A nanobody against a lipocalin-like protein from Brachyspira

The starting design was a nanobody that sat across the strands and neighbouring loops of a Brachyspira lipocalin-like domain-containing protein, using framework residues as well as its CDRs. All structures and binding changes here were computed, not measured. Numbering is sequential along each chain and follows no antibody scheme.

Target: MKKIITTILALTLLSAFSMSCSKGFNFYDLGGTWVGNGGSFSIDTSAKTINKDNKIYTISGDLPETKAQMLTITFQNVDMGTTLVFTSKTEANGTGDFNGSWTKQ

Starting nanobody: DVQLVESGGGLVQAGGSLRLSCAASGFTVSDDLMYWGRQAPGKGREWVSGIEPVDGYTYYADSVKGRFTISRDNAKNTLYLQMNNLKPEDTALYYCARLDIKHSFKLYWGQGTQVTVSS

Modelled complex:
Amino acid sequence: MKKIITTILALTLLSAFSMSCSKGFNFYDLGGTWVGNGGSFSIDTSAKTINKDNKIYTISGDLPETKAQMLTITFQNVDMGTTLVFTSKTEANGTGDFNGSWTKQ
Amino acid sequence: DVQLVESGGGLVQAGGSLRLSCAASGFTVSDDLMYWGRQAPGKGREWVSGIEPVDGYTYYADSVKGRFTISRDNAKNTLYLQMNNLKPEDTALYYCARLDIKHSFKLYWGQGTQVTVSS
């Protein structure tokens, strides 16, 4: 994996000389409705909350503005076994209350 | 078999420091999402800190930011939590956790190590 990171950095530098670097996403790219086998939830990026089954989940910790290839979301006052992991602007997997795969509509 | 064995807990006075260790086997710590969580008596389990696979980006709960540092030693397959400026509110059973993001997306836990901070 460190070798892959080094390769990605080298490719990113080459891209910067000829065109825009590739980019990831941040929390503010994820707003809207997400659906999966467990139903649906909505992300309110202004409130920093997720609504699922009429329950409001308040996000814990920092939400970096820097774009990345993955973002992990945990919640205040919810068992730590409940998480959401976003791997793109349109794909996520969860544990606990968010168990399963989710896709942005 | 996946195993997570925490150590390094103990009794410490407020303002003190401890370093927790999580020896992992059955998987490579740098390949998965690794967490520290904690549970105070009569409370739910609280997420404390995490480290992403590969790039090693780190996250912290607001209550510990600036005082705790998560890290890993890939050669020893071990996760660490350096805890500085400890407060009585940090008293809890501390858990190491692994989320298998490549395959099952299952969350695995250790048994925990007790940290007690006296005022």
């Amino acid at each position: 994996m460190k070798k892959i990171i080094t390769t990605i950095l080298a490719l990113t530098l080459l891209s910067a000389f000829s065109m825009s670097c590739s980019k990831g996403f941040n929390f503010y790219d994820l707003g809207g409705t997400w659906v999966g086998n467990g139903g649906s939830f909505s992300i309110d990026t202004s409130a920093k909350t997720i609504n699922k089954d009429n329950k409001i989940y308040t996000i814990s910790g920092d939400l970096p503005e820097t774009k990345a290839q993955m973002l992990t979301i945990t919640f205040q006052n919810v068992d730590m076994g409940t998480t959401l992991v976003f791997t793109s602007k349109t794909e996520a997997n969860g544990t606990g209350d968010f168990n399963g795969s989710w896709t942005k509509q | 078999d996946v195993q997570l064995v925490e150590s390094g807990g103990g009794l410490v006075q407020a303002g003190g420091s401890l370093r927790l260790s999580c020896a992992a086997s059955g998987f490579t710590v740098s390949d998965d999402l690794m967490y520290w969580g904690r549970q105070a008596p009569g409370k739910g389990r609280e997420w404390v800190s995490g480290i992403e696979p590969v790039d090693g980006y780190t996250y912290y709960a607001d209550s510990v930011k600036g005082r705790f540092t998560i890290s890993r030693d890939n050669a020893k397959n071990t996760l660490y939590l350096q805890m500085n400026n400890l407060k009585p509110e940090d008293t809890a059973l501390y858990y190491c956790a692994r989320l298998d993001i490549k395959h099952s997306f299952k969350l695995y836990w250790g048994q925990g190590t007790q940290v007690t901070v006296s005022s």

The target's Met80 lay among the binder's Tyr35, Arg45 and Trp109, and Arg45 added a main-chain hydrogen bond to it and a salt bridge to target Asp79. Another target methionine, Met70, met the binder's Leu33, Glu52 and Pro53. On the strands, binder Trp47 rested on Thr74, Tyr59 on Thr72, and Phe105 on Val85 and Asn93, while binder Lys65 paired with Asp62 in a target loop. Each mutant of the binder was made from, and compared with, the best design so far, the incumbent.

Phe105→Val, in CDR3, was predicted to bind worse. The ring had covered target Val85 and Asn93, and with valine the binder could not be placed reliably. The shorter side chain probably could not span that patch.

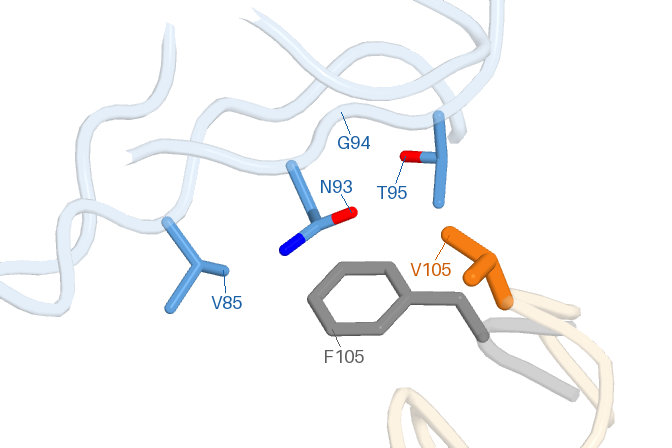
Phe105→Val laid onto the earlier pose, with the old side chain gray, the new one orange, and target Val85 and Asn93 blue. These views use one predicted model apiece and draw its polar contacts as dashes; the description keeps to bonds found in a majority of the models.

Glu52→Leu, in CDR2, left predicted binding about the same. Leucine lay against target Met70 as glutamate had. The pose shifted and binder Tyr35 gained a hydrogen bond to target Thr72, but to no net benefit, so Glu52 stayed.

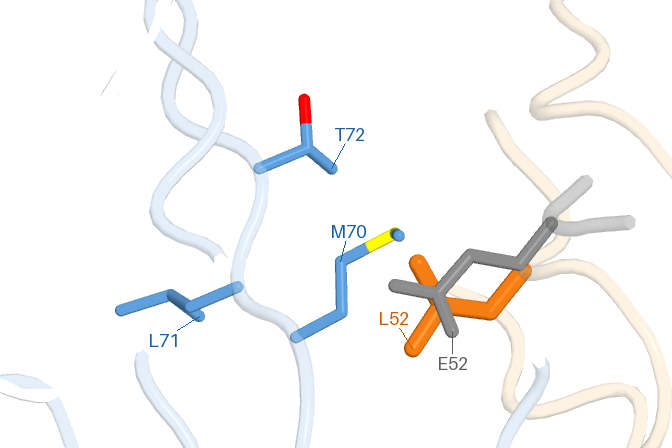
Glu52→Leu beside target Met70, Leu71 and Thr72.

Leu99→Asp, in CDR3, was expected to hurt badly. The leucine only grazed target Thr83, Val85 and Thr95, yet the mutant had no dependable pose. A carboxylate there would probably lose water without finding a countercharge.

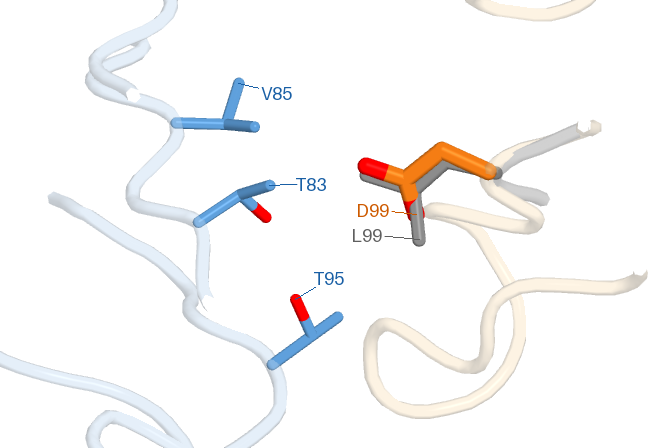
Leu99→Asp laid onto the earlier pose, near target Thr83, Val85 and Thr95.

With Leu33→Thr, in CDR1, predicted binding was essentially unchanged. Threonine kept target Thr72 but gave up Met70 and Val85, and binder Tyr35 came off target Met80. Binder Leu99 settled onto Val85, perhaps compensating. The mutation was not kept.

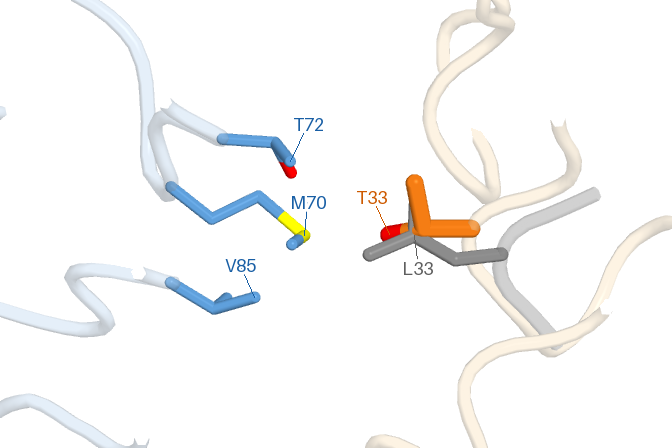
Leu33→Thr with target Met70, Thr72 and Val85.

Val54→Tyr, in CDR2, made no real difference to predicted binding. Neither side chain held a lasting contact with the target, and the starting design remained the incumbent.

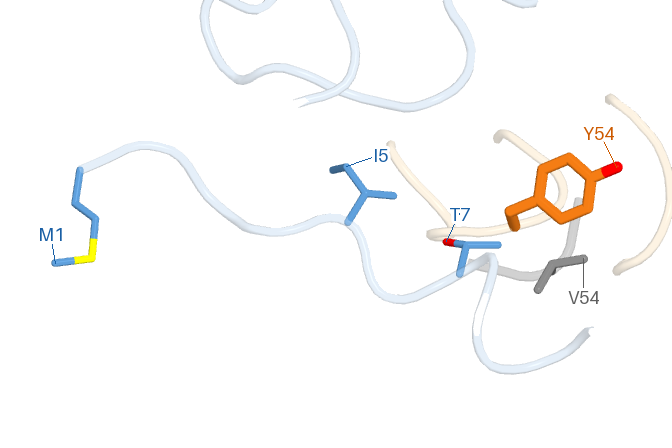
Val54→Tyr with target Met1, Ile5 and Thr7.

Glu52→Val was predicted to bind better and became the incumbent. Valine still touched target Met70, binder Tyr35 gained a hydrogen bond to target Thr72, and binder Tyr59 now reached target Pro64 and Leu71. Leucine had also removed the charge and brought that hydrogen bond, so the likelier advantage was valine's compactness, which may have let Tyr59 sit closer.

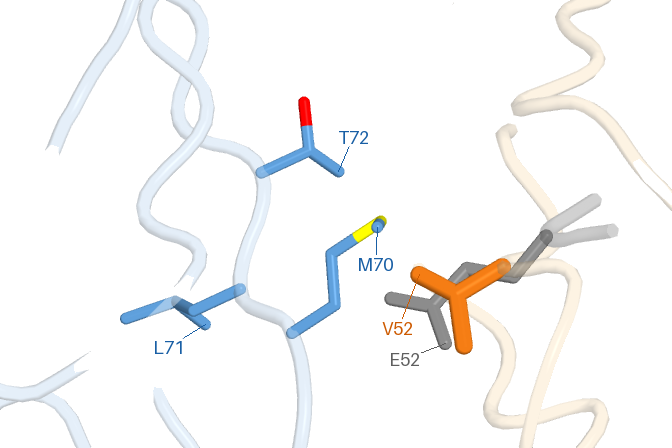
Glu52→Val beside target Met70, Leu71 and Thr72.

Asp55→Tyr, in CDR2, weakened predicted binding. Aspartate had only brushed target Gln69, whereas tyrosine reached target Phe17. The contacts that binder Tyr35 and Tyr59 had just gained were lost, suggesting that the new contact came at the expense of the fit elsewhere.

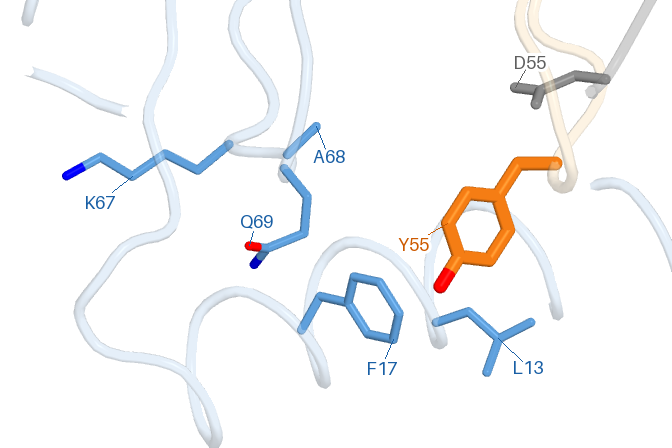
Asp55→Tyr with target Phe17, Lys67 and Gln69.

Leu33→Ile with Val52→Asp was predicted to bind about as well as the incumbent, which stayed. Isoleucine kept target Thr72 and Val85 and added Met70, while residue 52 traded Met70 for a hydrogen bond to Thr72. Binder Tyr35 lost its own bond to that threonine, and Tyr59 lost target Leu71. At least alongside Ile33, a short residue at 52 did not need to be hydrophobic.

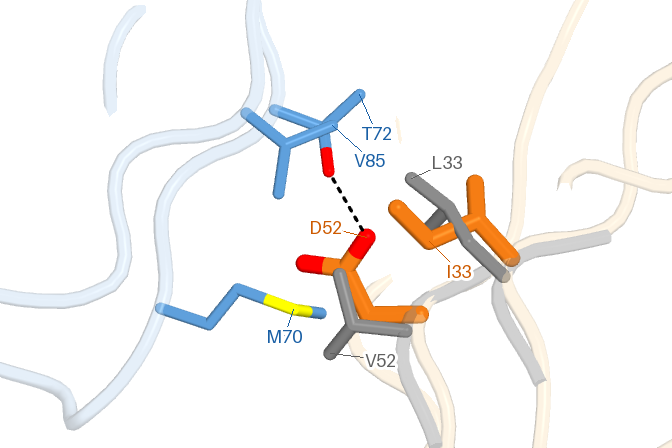
Leu33→Ile and Val52→Asp with target Met70, Thr72 and Val85.

Leu99→Asp, now on the Val52 background, was again predicted to bind far worse. Leucine's glancing approach to target Thr83, Val85 and Thr95 gave way to no credible complex, supporting the idea that this uncharged patch tolerates a charge poorly.

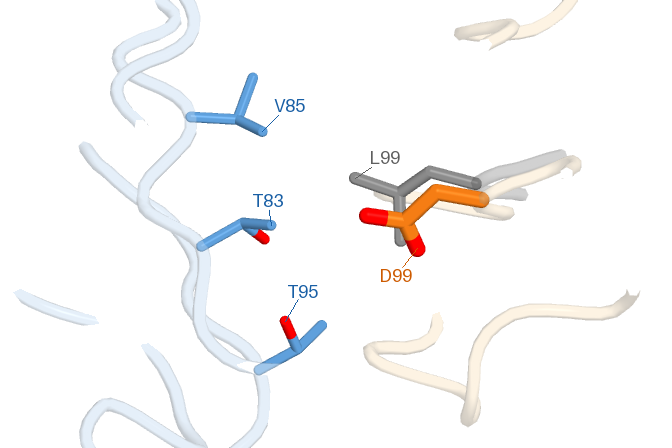
Leu99→Asp near target Thr83, Val85 and Thr95.

Leu33→Gln together with Ile101→Ala, in CDR3, was expected to hurt greatly. Leu33 had rested on target Thr72 and Val85, and Ile101 on Met70, but the mutant's placement was uncertain. Loss of hydrophobic cover is a plausible cause, though the two mutations could not be separated.

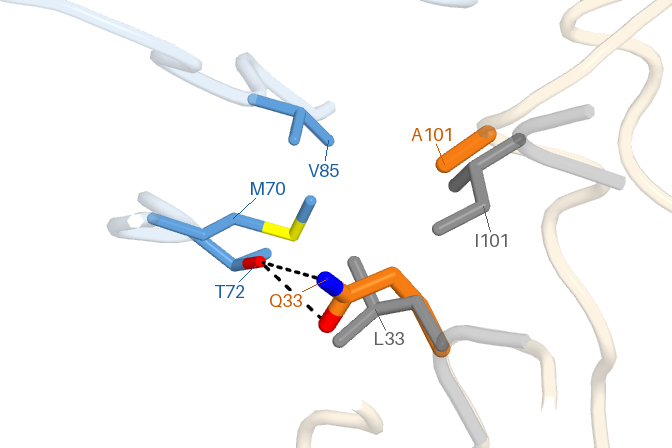
Leu33→Gln and Ile101→Ala with target Met70, Thr72 and Val85.

For Tyr57→Phe with Tyr59→Ser, both in CDR2, predicted binding was weaker. Phenylalanine preserved the contact with target Pro64, but serine only skimmed target Asp62 where Tyr59 had covered Pro64, Leu71 and Thr72. That loss may have outweighed new contacts from binder Tyr35 to target Thr83 and Trp47 to Gly61, and the relief of a close approach between the two chains' Asp62 residues.

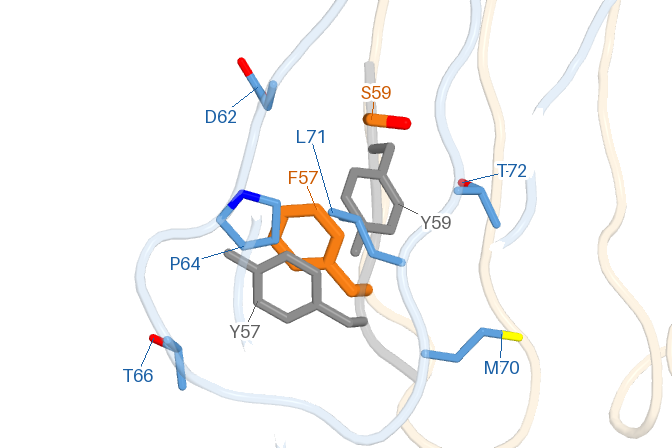
Tyr57→Phe and Tyr59→Ser with target Asp62, Pro64, Leu71 and Thr72.

Tyr57→Arg with Leu99→Lys was predicted to bind much worse. The ring on target Pro64 and the leucine near Val85 were both gone, and no reliable pose emerged. This fits position 99 disliking charge of either sign, although Arg57 may share the blame.

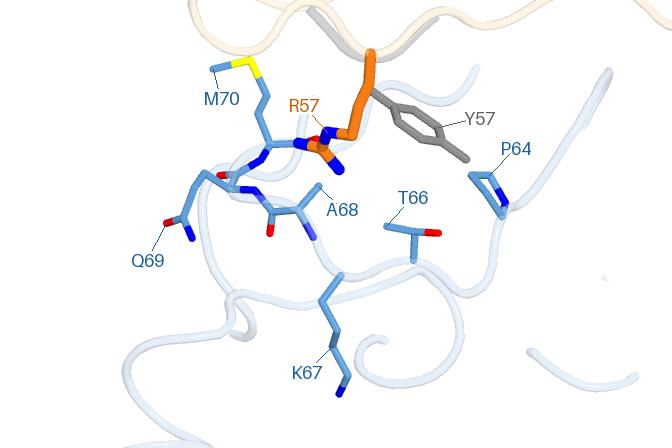
Tyr57→Arg laid onto the earlier pose, near target Pro64, Thr66 and Lys67.

Val52→Phe made predicted binding far weaker. Valine had fitted against target Met70, whereas the phenylalanine mutant found no convincing seat. The ring was probably too bulky for a site where short side chains had fared best.

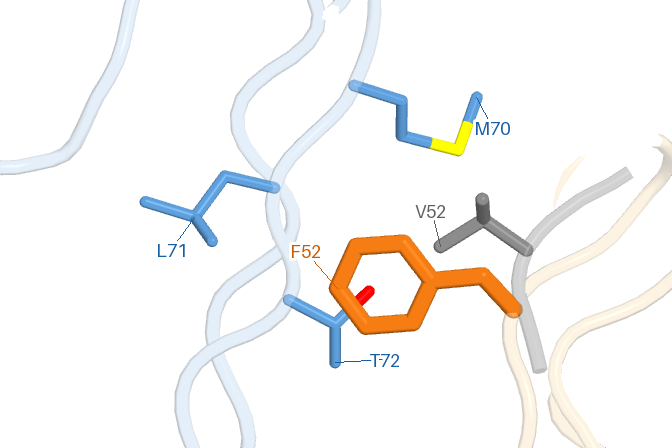
Val52→Phe beside target Met70, Leu71 and Thr72.

Pro53→Leu, in CDR2, with Ile101→Phe was expected to hurt severely. Both original residues leaned on target Met70, and the mutant could not be positioned with confidence. Crowding around the methionine or a changed loop shape without proline could be responsible.

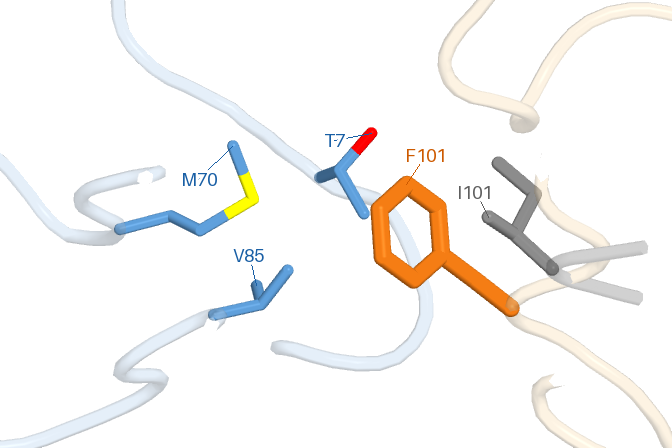
Ile101→Phe with target Thr7, Met70 and Val85.

Leu33→Tyr with Tyr59→Asn was predicted to bind far better and became the incumbent. Residue 33 kept target Thr72 and exchanged Val85 for Thr74. Residue 59 left target Pro64, Leu71 and Thr72 for Gly61 and Asp62, hydrogen bonding to the latter's backbone. The pose shifted: binder Tyr35 moved its hydrogen bond from target Thr72 to the Met80 backbone, binder Trp47 left Met80 and gained Gly61, binder Tyr95 met Met80, and Val52 came off target Met70. A broad ring suits a surface of threonines, and a small amide suits exposed loop backbone, but the gain belongs to the pair and probably reflects the whole reseating.

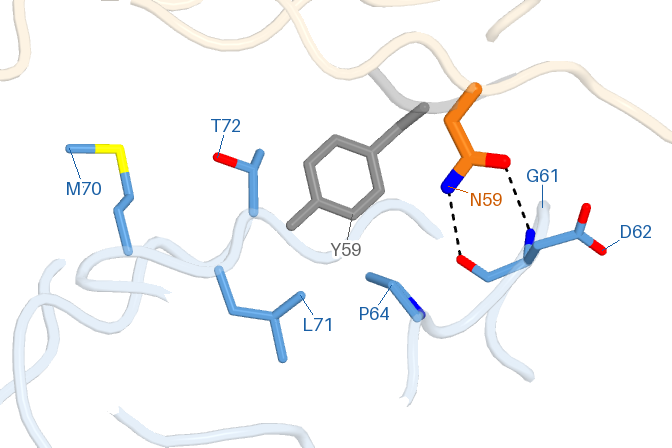
Tyr59→Asn with target Gly61, Asp62, Pro64 and Thr72.

With Tyr33→His and Phe105→Met, predicted binding was much weaker. Histidine hydrogen bonded to target Thr72 and touched Met70 but lost Thr74, while methionine kept target Val85 and Asn93 and added Gly94. Binder Tyr35 lost its bond to the target's Met80 backbone, and Trp47 slipped from Gly61 back to Met80. The pair seemed to undo part of the reseating.

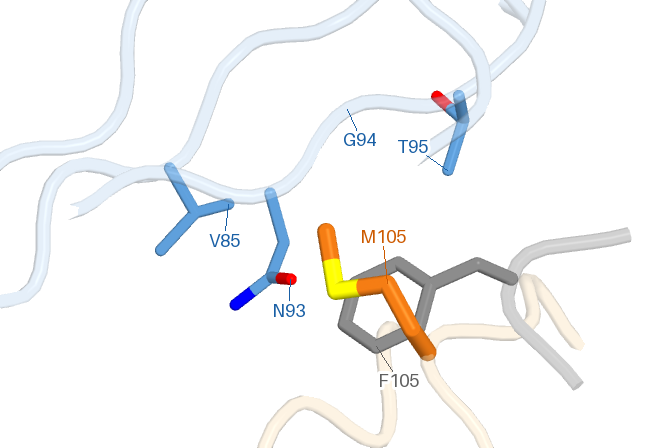
Phe105→Met with target Val85, Asn93, Gly94 and Thr95.

The best design overall carried Leu33→Tyr, Glu52→Val and Tyr59→Asn, and was predicted to bind far better than the start, with a confidently modelled interface.

Final nanobody: DVQLVESGGGLVQAGGSLRLSCAASGFTVSDDYMYWGRQAPGKGREWVSGIVPVDGYTNYADSVKGRFTISRDNAKNTLYLQMNNLKPEDTALYYCARLDIKHSFKLYWGQGTQVTVSS

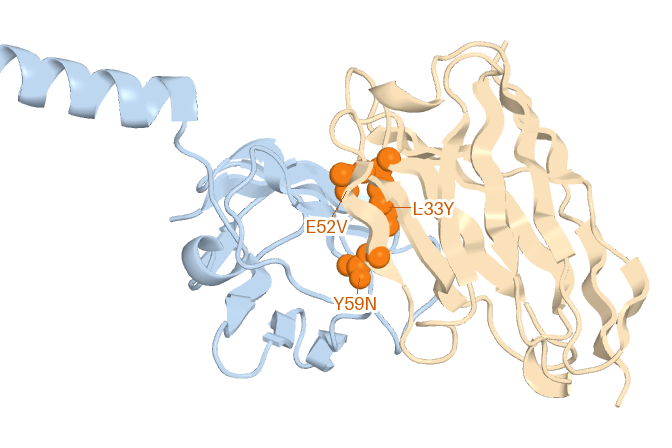
The final complex, target pale blue and binder pale orange, with the side chains that differ from the start as orange spheres.

The predictions favor a binder that surrounds target Met80 with Tyr35, Arg45, Tyr95 and Trp109, lays Trp47 on target Ser60, Gly61 and Thr74, and pairs Arg45 and Lys65 with target Asp79 and Asp62, though these binder positions were never varied. They favor Tyr33 and Asn59 together, a ring over the target's threonines and an amide against its loop backbone. They also favor a compact residue at binder position 52, Pro53 and Ile101 against target Met70, an uncharged leucine at 99, and an aromatic ring at 105 over target Val85 and Asn93. They disfavor charge at 99, a large ring at 52 or 55, shortening 105 to valine, and paired changes that strip or crowd the hydrophobic cover around target Met70 and Val85.